Client: The target is the amino acid-binding ACT domain protein from Thermodesulfobium.

Target sequence: MKVRQLAIFMENRAGRLAELTEVLAKGKIDIRGFSVADTAEYGIFRVLVDDPAKAKEMLKNEGFTVKETDVICVDVPDIPGGLHKTLKILADEGINVEYLYSGVGGFVVFDLSDTEKGIKVLQDNNIGILSHSDIVARKINN

Starting minibinder: SDSSMSMSELAEIFISMLKLRRRLMEAMEKKGMSPEERLRVENRFQEIMMEILRRMMEAAEEEQ

Structure prediction before any mutation:
Amino acid sequence: MKVRQLAIFMENRAGRLAELTEVLAKGKIDIRGFSVADTAEYGIFRVLVDDPAKAKEMLKNEGFTVKETDVICVDVPDIPGGLHKTLKILADEGINVEYLYSGVGGFVVFDLSDTEKGIKVLQDNNIGILSHSDIVARKINN
Amino acid sequence: SDSSMSMSELAEIFISMLKLRRRLMEAMEKKGMSPEERLRVENRFQEIMMEILRRMMEAAEEEQ
Repeated sequence: MKVRQLAIFMENRAGRLAELTEVLAKGKIDIRGFSVADTAEYGIFRVLVDDPAKAKEMLKNEGFTVKETDVICVDVPDIPGGLHKTLKILADEGINVEYLYSGVGGFVVFDLSDTEKGIKVLQDNNIGILSHSDIVARKINN
Repeated sequence: SDSSMSMSELAEIFISMLKLRRRLMEAMEKKGMSPEERLRVENRFQEIMMEILRRMMEAAEEEQ
């Protein structure tokens, strides 16, 4: 139930971003989730993609610094307080959320201090966790 | 006849959105806004930046 995220460490400038997108486009990589944690000069570009092994290889071959991180994709109830409930369940078990962000189709990505315990705790509380194939198939209807 | 934005223009807009997001997140933190409110704002930025990124991917494919 873990999903492989790529973390790409690069300068947060237009030229570098253009280079990143050219590599991904050449590889025909489909992006299913995206977040940037940035400072004034640098950013960690976090992506969920359909083919993380292919994307990582192509990016490394083009000189990008790439790290893999296992995250979970949570189907947070789309109701008031759904995220709060999820966060409280994790906090009550001593699990820190390092960061979170939304994915394509409305799921929430979590990086947890204890991923295996987090999966069990959330499942015990009937909170759905999405697989890699689930997030790749998920679409936003127009 | 083509009013599409160039790769360079799209990339600059994306970087501008990052700067705006950082300033806004800092302001929201000072006001003590809830994690849920912050997530909603961050989701709005993510939607916009994702669309810009999608257009950049399209522009790169056309020039490849």

Consultant: All structures and binding effects here are computed, not measured, and may be mistaken.

Client: What does F14W+E42S do in the first trial?

Consultant: Predicted affinity decreases. In the binder's first helix, Trp14 keeps Phe14's contacts with target Leu17, Phe34 and Phe45 and adds Val36, while position 42 makes no lasting contact either way. However, binder Arg21 loses its salt bridge to target Asp38. The larger ring may shift the helix, though the two replacements cannot be separated.

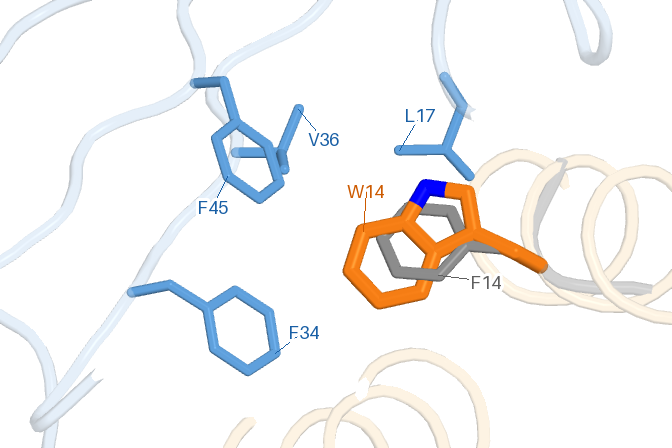
F14W beside target Leu17, Phe34, Val36 and Phe45, with the old side chain gray, the new one orange and target residues blue. These views use one predicted model apiece and draw its polar contacts as dashes; the text follows the consensus of the predictions, so the two can differ.

Client: What about P35K, in the second helix?

Consultant: The modelled interface improves, making this the best design so far. Pro35 has no stable partner, whereas Lys35 hydrogen-bonds to target Asn96 and the backbone of Val97. Binder Glu36 also gains a hydrogen bond to target His84. A long, amine-tipped side chain seems able to reach a loop that proline cannot.

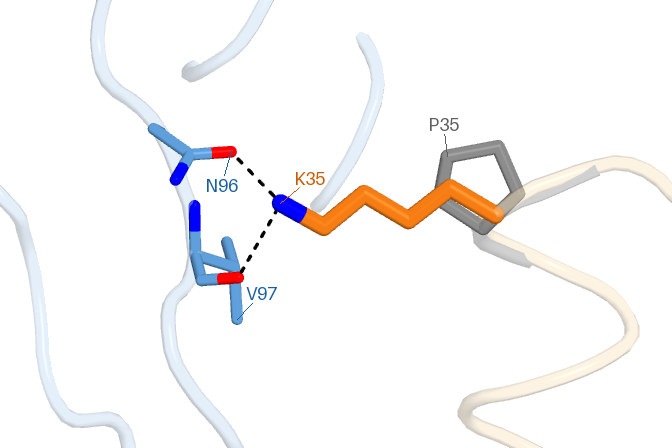
P35K near target Asn96 and Val97, with the old binder laid onto the new pose.

Client: With Lys35 in place, how does L18M fare?

Consultant: It is strongly disfavored by the calculation. Binder Leu18 rests against target Val36 and Asp38, but with methionine no reliable binding arrangement emerges. Perhaps a flexible, unbranched chain fills this spot less well.

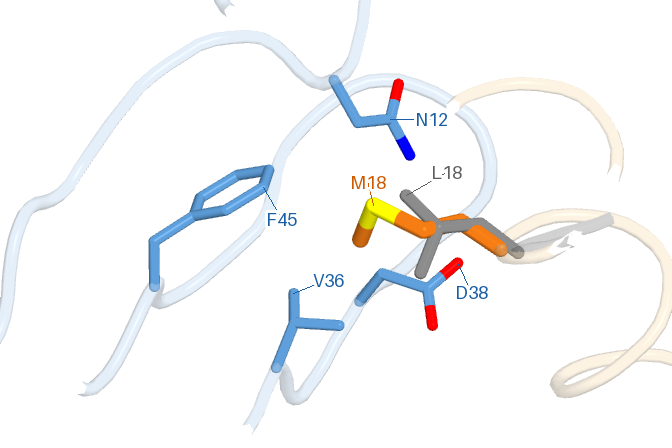
L18M laid onto the earlier pose, near target Asn12, Val36, Asp38 and Phe45.

Client: And E61F, near the binder's C-terminus?

Consultant: This is predicted to impair binding severely. Glu61 only grazes target Ala25, yet the phenylalanine variant cannot be placed on the target with confidence. So faint a contact does not explain the result.

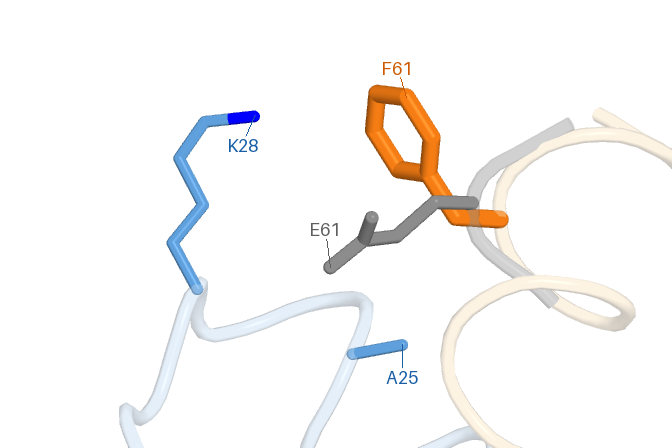
E61F laid onto the earlier pose, near target Ala25 and Lys28.

Client: What happens with L18V?

Consultant: Predicted affinity decreases sharply, and again there is no dependable model of the complex. Valine is shorter and less suited to a helix, so it may fail to reproduce leucine's fit against target Val36 and Asp38.

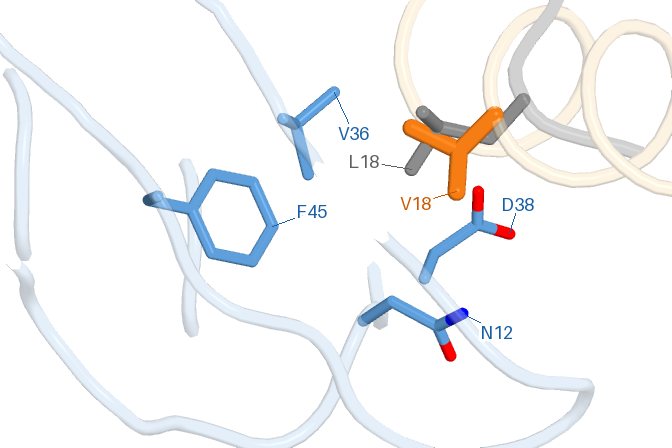
L18V laid onto the earlier pose, near target Asn12, Val36, Asp38 and Phe45.

Client: How does E47Q+M50L compare?

Consultant: The calculation favors it, so both replacements join Lys35 in the best design so far. Binder Gln47 still touches target Ser102, without Glu47's hydrogen bond. Leu50 covers target Ile31 and Phe34 as methionine does, and binder Met49 gains contact with Phe34. Leucine may fit this hydrophobic patch more snugly, but neither replacement can be credited alone.

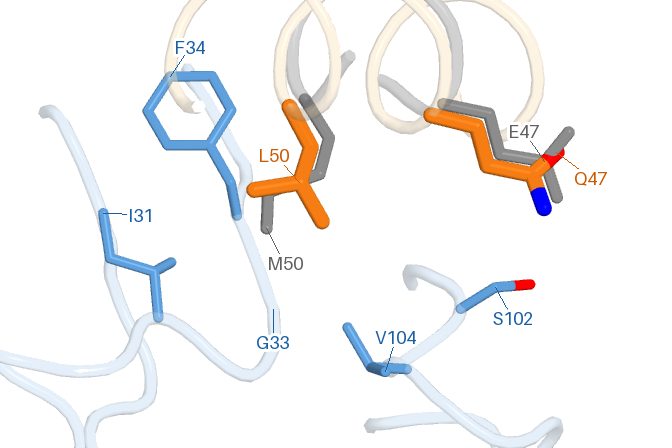
M50L and E47Q with target Ile31, Gly33, Phe34, Ser102 and Val104.

Client: Next is E12I+K35N.

Consultant: The modelled interface deteriorates greatly. Binder Ile12 only brushes target Ala14, which Glu12 lies against. Asn35 loses lysine's hydrogen bonds to target Asn96 and Val97, and binder Glu36 lets go of target His84 and Leu87. Asparagine is probably too short, although Ile12 may contribute.

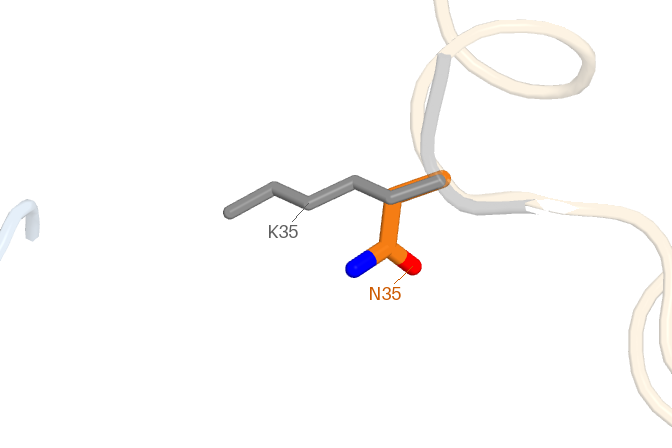
K35N, with the old binder laid onto the new pose and no target residue close enough to draw.

Client: What comes of L18Q+E36L?

Consultant: The pair is predicted to impair binding. Binder Gln18 trades leucine's packing on target Val36 for hydrogen bonds to Asn12 and Asp38. Binder Leu36 stays against target His84 and Leu87 but cannot form glutamate's hydrogen bond to the histidine. Either loss could outweigh the new bonds.

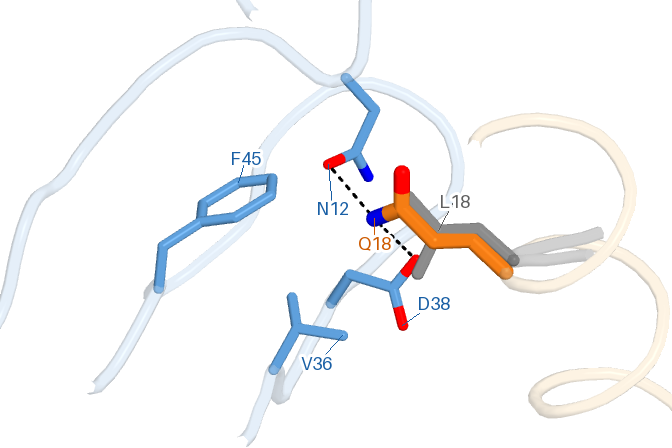
L18Q with target Asn12, Val36, Asp38 and Phe45.

Client: And E12F alone?

Consultant: Predicted affinity is essentially unchanged. Binder Glu12 touches target Ala14, while Phe12 finds no regular partner, suggesting that this contact matters little.

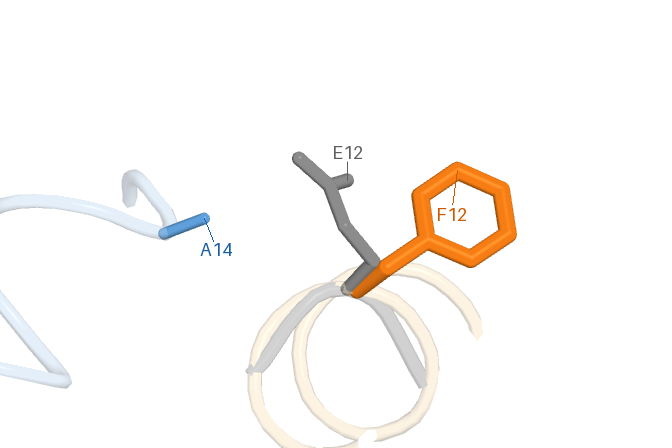
E12F beside target Ala14.

Client: What does the trial of Q47M+M56W show?

Consultant: There is a large decrease in predicted affinity. Binder Met47 keeps glutamine's contact with target Ser102, and Trp56 adds target Ala18 to methionine's Leu17 and Thr21. But binder Met7, Phe14 and Ala60 lose target Ala18, Phe45 and Glu22, respectively. The bulky ring may push its neighbors off the target, though its effect is not isolated.

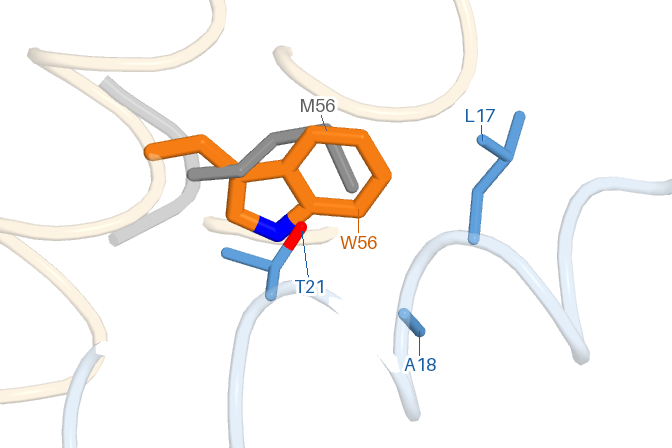
M56W with target Leu17, Ala18 and Thr21.

Client: How about L18F?

Consultant: It is disfavored by the calculation. Binder Phe18 keeps leucine's contact with target Val36 and adds Asn12 and Asp38. Those polar residues may be poor company for an aromatic ring. Together with the earlier variants, this suggests that leucine's particular shape matters.

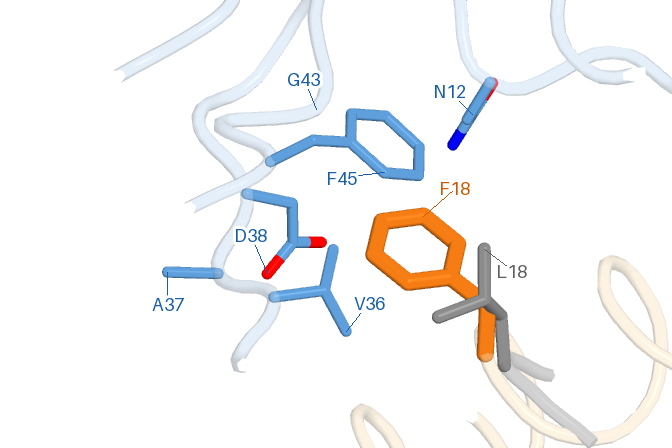
L18F among target Asn12, Val36, Ala37, Asp38, Gly43 and Phe45.

Client: What is the result for A11V+E61K?

Consultant: The modelled interface deteriorates markedly. Binder Ala11 touches only target Ala14, whereas Val11 also reaches Leu17 and Ala18. Lys61, like glutamate, skims target Ala25. Binder Arg21 loses its salt bridge to target Asp38, so valine may be wedging the first helix away, but the charge reversal could also matter.

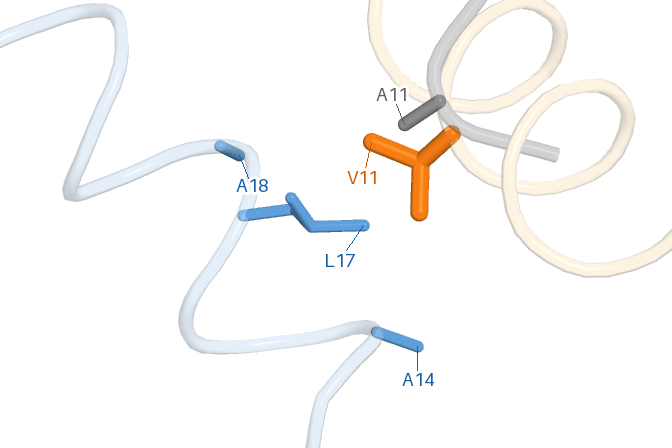
A11V with target Ala14, Leu17 and Ala18.

Client: And L39I, in the second helix?

Consultant: Predicted affinity decreases. Binder Leu39 touches target Val97 and Leu100, but isoleucine retains only Leu100, and binder Lys35 loses both hydrogen bonds. Branching closer to the backbone may alter how this end of the helix sits.

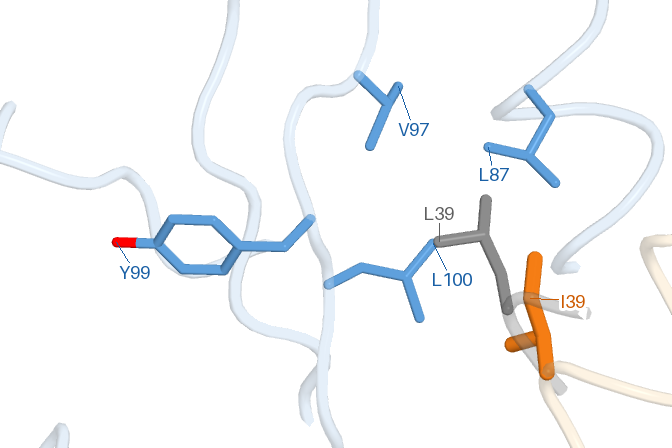
L39I with target Leu87, Val97, Tyr99 and Leu100.

Client: How does L18Q+K35R turn out?

Consultant: It is predicted to impair binding greatly. Binder Gln18 gives up target Val36 for a hydrogen bond to Asn12. Arg35 keeps lysine's bond to the backbone of target Val97 but loses Asn96. Positive charge alone may not suffice there, though the two effects are entangled.

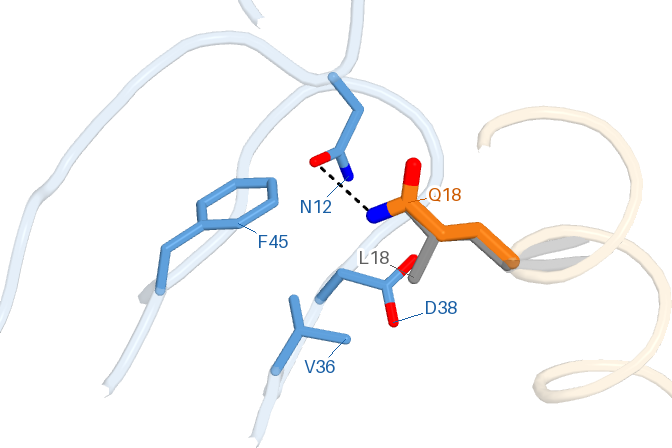
L18Q beside target Asn12, Val36, Asp38 and Phe45.

Client: What about F14L+L39I?

Consultant: The calculation rates it about level with the best design so far, which stays. Binder Leu14 holds target Leu17 and Phe34 but loses Phe45, and Ile39 again loses target Val97. Since L39I alone is disfavored, Leu14 seems to compensate, possibly by letting the helices settle, as binder Met7 now reaches target Thr21.

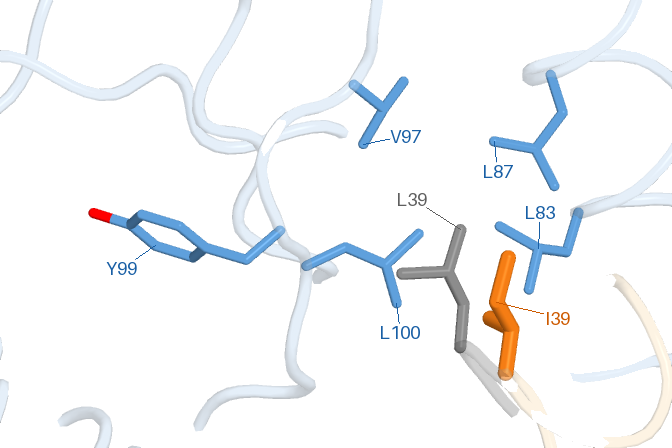
L39I with target Leu83, Leu87, Val97, Tyr99 and Leu100.

Client: What does M7N+M57W do?

Consultant: The modelled interface deteriorates. Binder Asn7 abandons methionine's contact with target Ala18 and only grazes Glu22 and Ala25. Trp57 leaves Met57's patch of target Thr21, Leu24, Ala25 and Ile31 to lie against Lys28 and Ile29, hydrogen-bonding to the Lys28 backbone. The ring may be too big for that patch, but either replacement could be responsible.

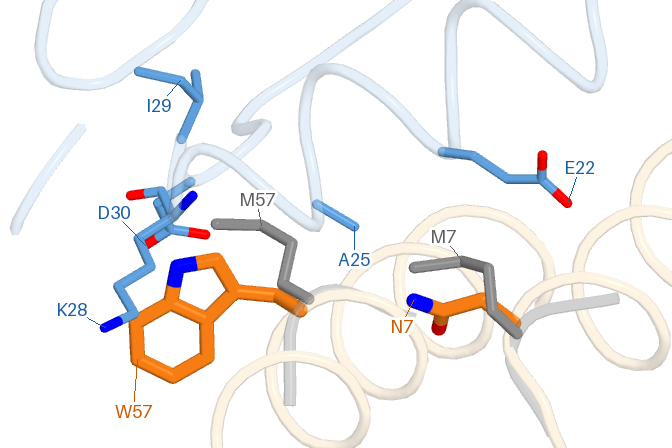
M57W and M7N near target Glu22, Ala25, Lys28, Ile29 and Asp30, with the old binder laid onto the new pose.

Client: And N43S?

Consultant: Predicted affinity decreases. Binder Asn43 lies along target Leu100, Tyr101 and Ser102, hydrogen-bonding to both the side chain and the backbone of Ser102. Serine keeps just the side-chain bond, probably because it is too short for the rest.

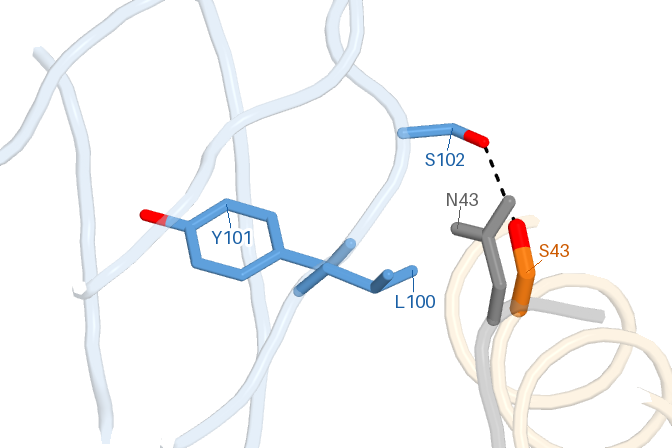
N43S with target Leu100, Tyr101 and Ser102.

Client: How does M57V fare?

Consultant: It is predicted to improve binding and is carried forward. Binder Val57 keeps target Thr21 and Ala25 while giving up Leu24 and Ile31. Elsewhere, binder Arg54 gains a salt bridge to target Asp30, Gln46 hydrogen-bonds to the target's Leu100 backbone, and Leu50 reaches target Gly33. The smaller side chain may let the helix settle into these contacts, although binder Leu53 loses target Thr21 and Ile31.

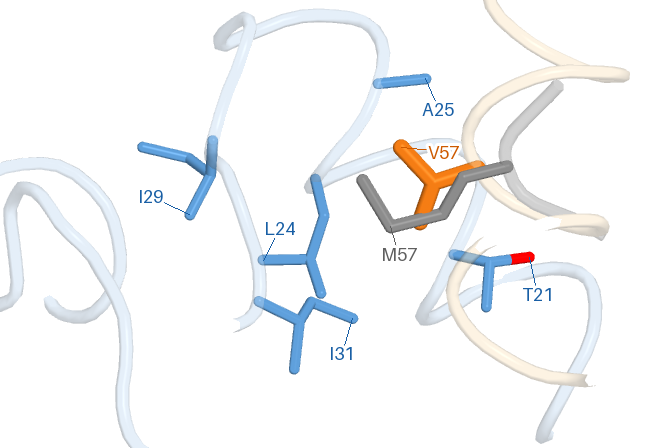
M57V with target Thr21, Leu24, Ala25, Ile29 and Ile31.

Client: Which design is best overall?

Consultant: The one carrying P35K+E47Q+M50L+M57V, with a confidently modelled interface and far better predicted binding than the start.

Final sequence: SDSSMSMSELAEIFISMLKLRRRLMEAMEKKGMSKEERLRVENRFQQIMLEILRRMVEAAEEEQ

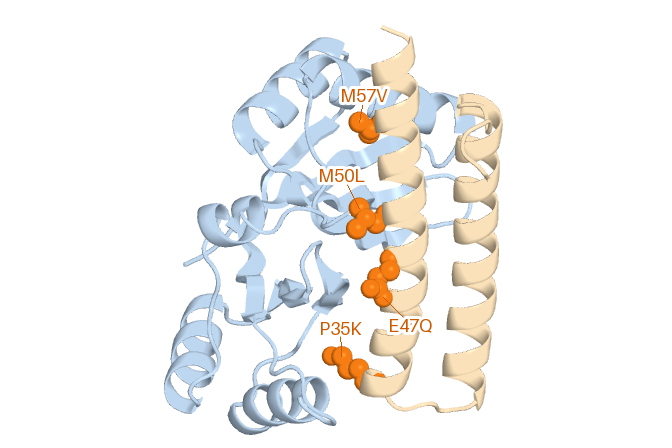
The final complex, with the target pale blue, the binder pale orange and side chains that differ from the start as orange spheres.

Client: So what does this target want from a binder?

Consultant: The predictions favor a hydrophobic center with moderate bulk. Binder Phe14, Met49, Leu50, Leu53 and Met56 cover the surface around target Leu17, Ile31 and Phe34, and leucine appears tolerable at 14, at least alongside Ile39. Leu18, against target Val36, is preferred to every alternative tried. Leucine also suits position 39 by target Leu100, and compact valine suits 57 by target Thr21 and Ala25.

Around that center, the predictions favor polar side chains with the reach to meet their partners. These are binder Lys35 for target Asn96 and Val97, Glu36 for target His84, and Asn43 for target Ser102. Binder Gln46 bonds to the target backbone, while Arg21 and Arg54 pair with target Asp38 and Asp30.

The calculations argue against replacing binder Leu18, shortening Asn43 or putting phenylalanine at 61. With less certainty, because they come in pairs, they also disfavor replacing Lys35, valine at 11 and tryptophan at 14, 56 or 57. A side chain that touches more of the target does not necessarily improve predicted binding, especially when its neighbors lose their hold.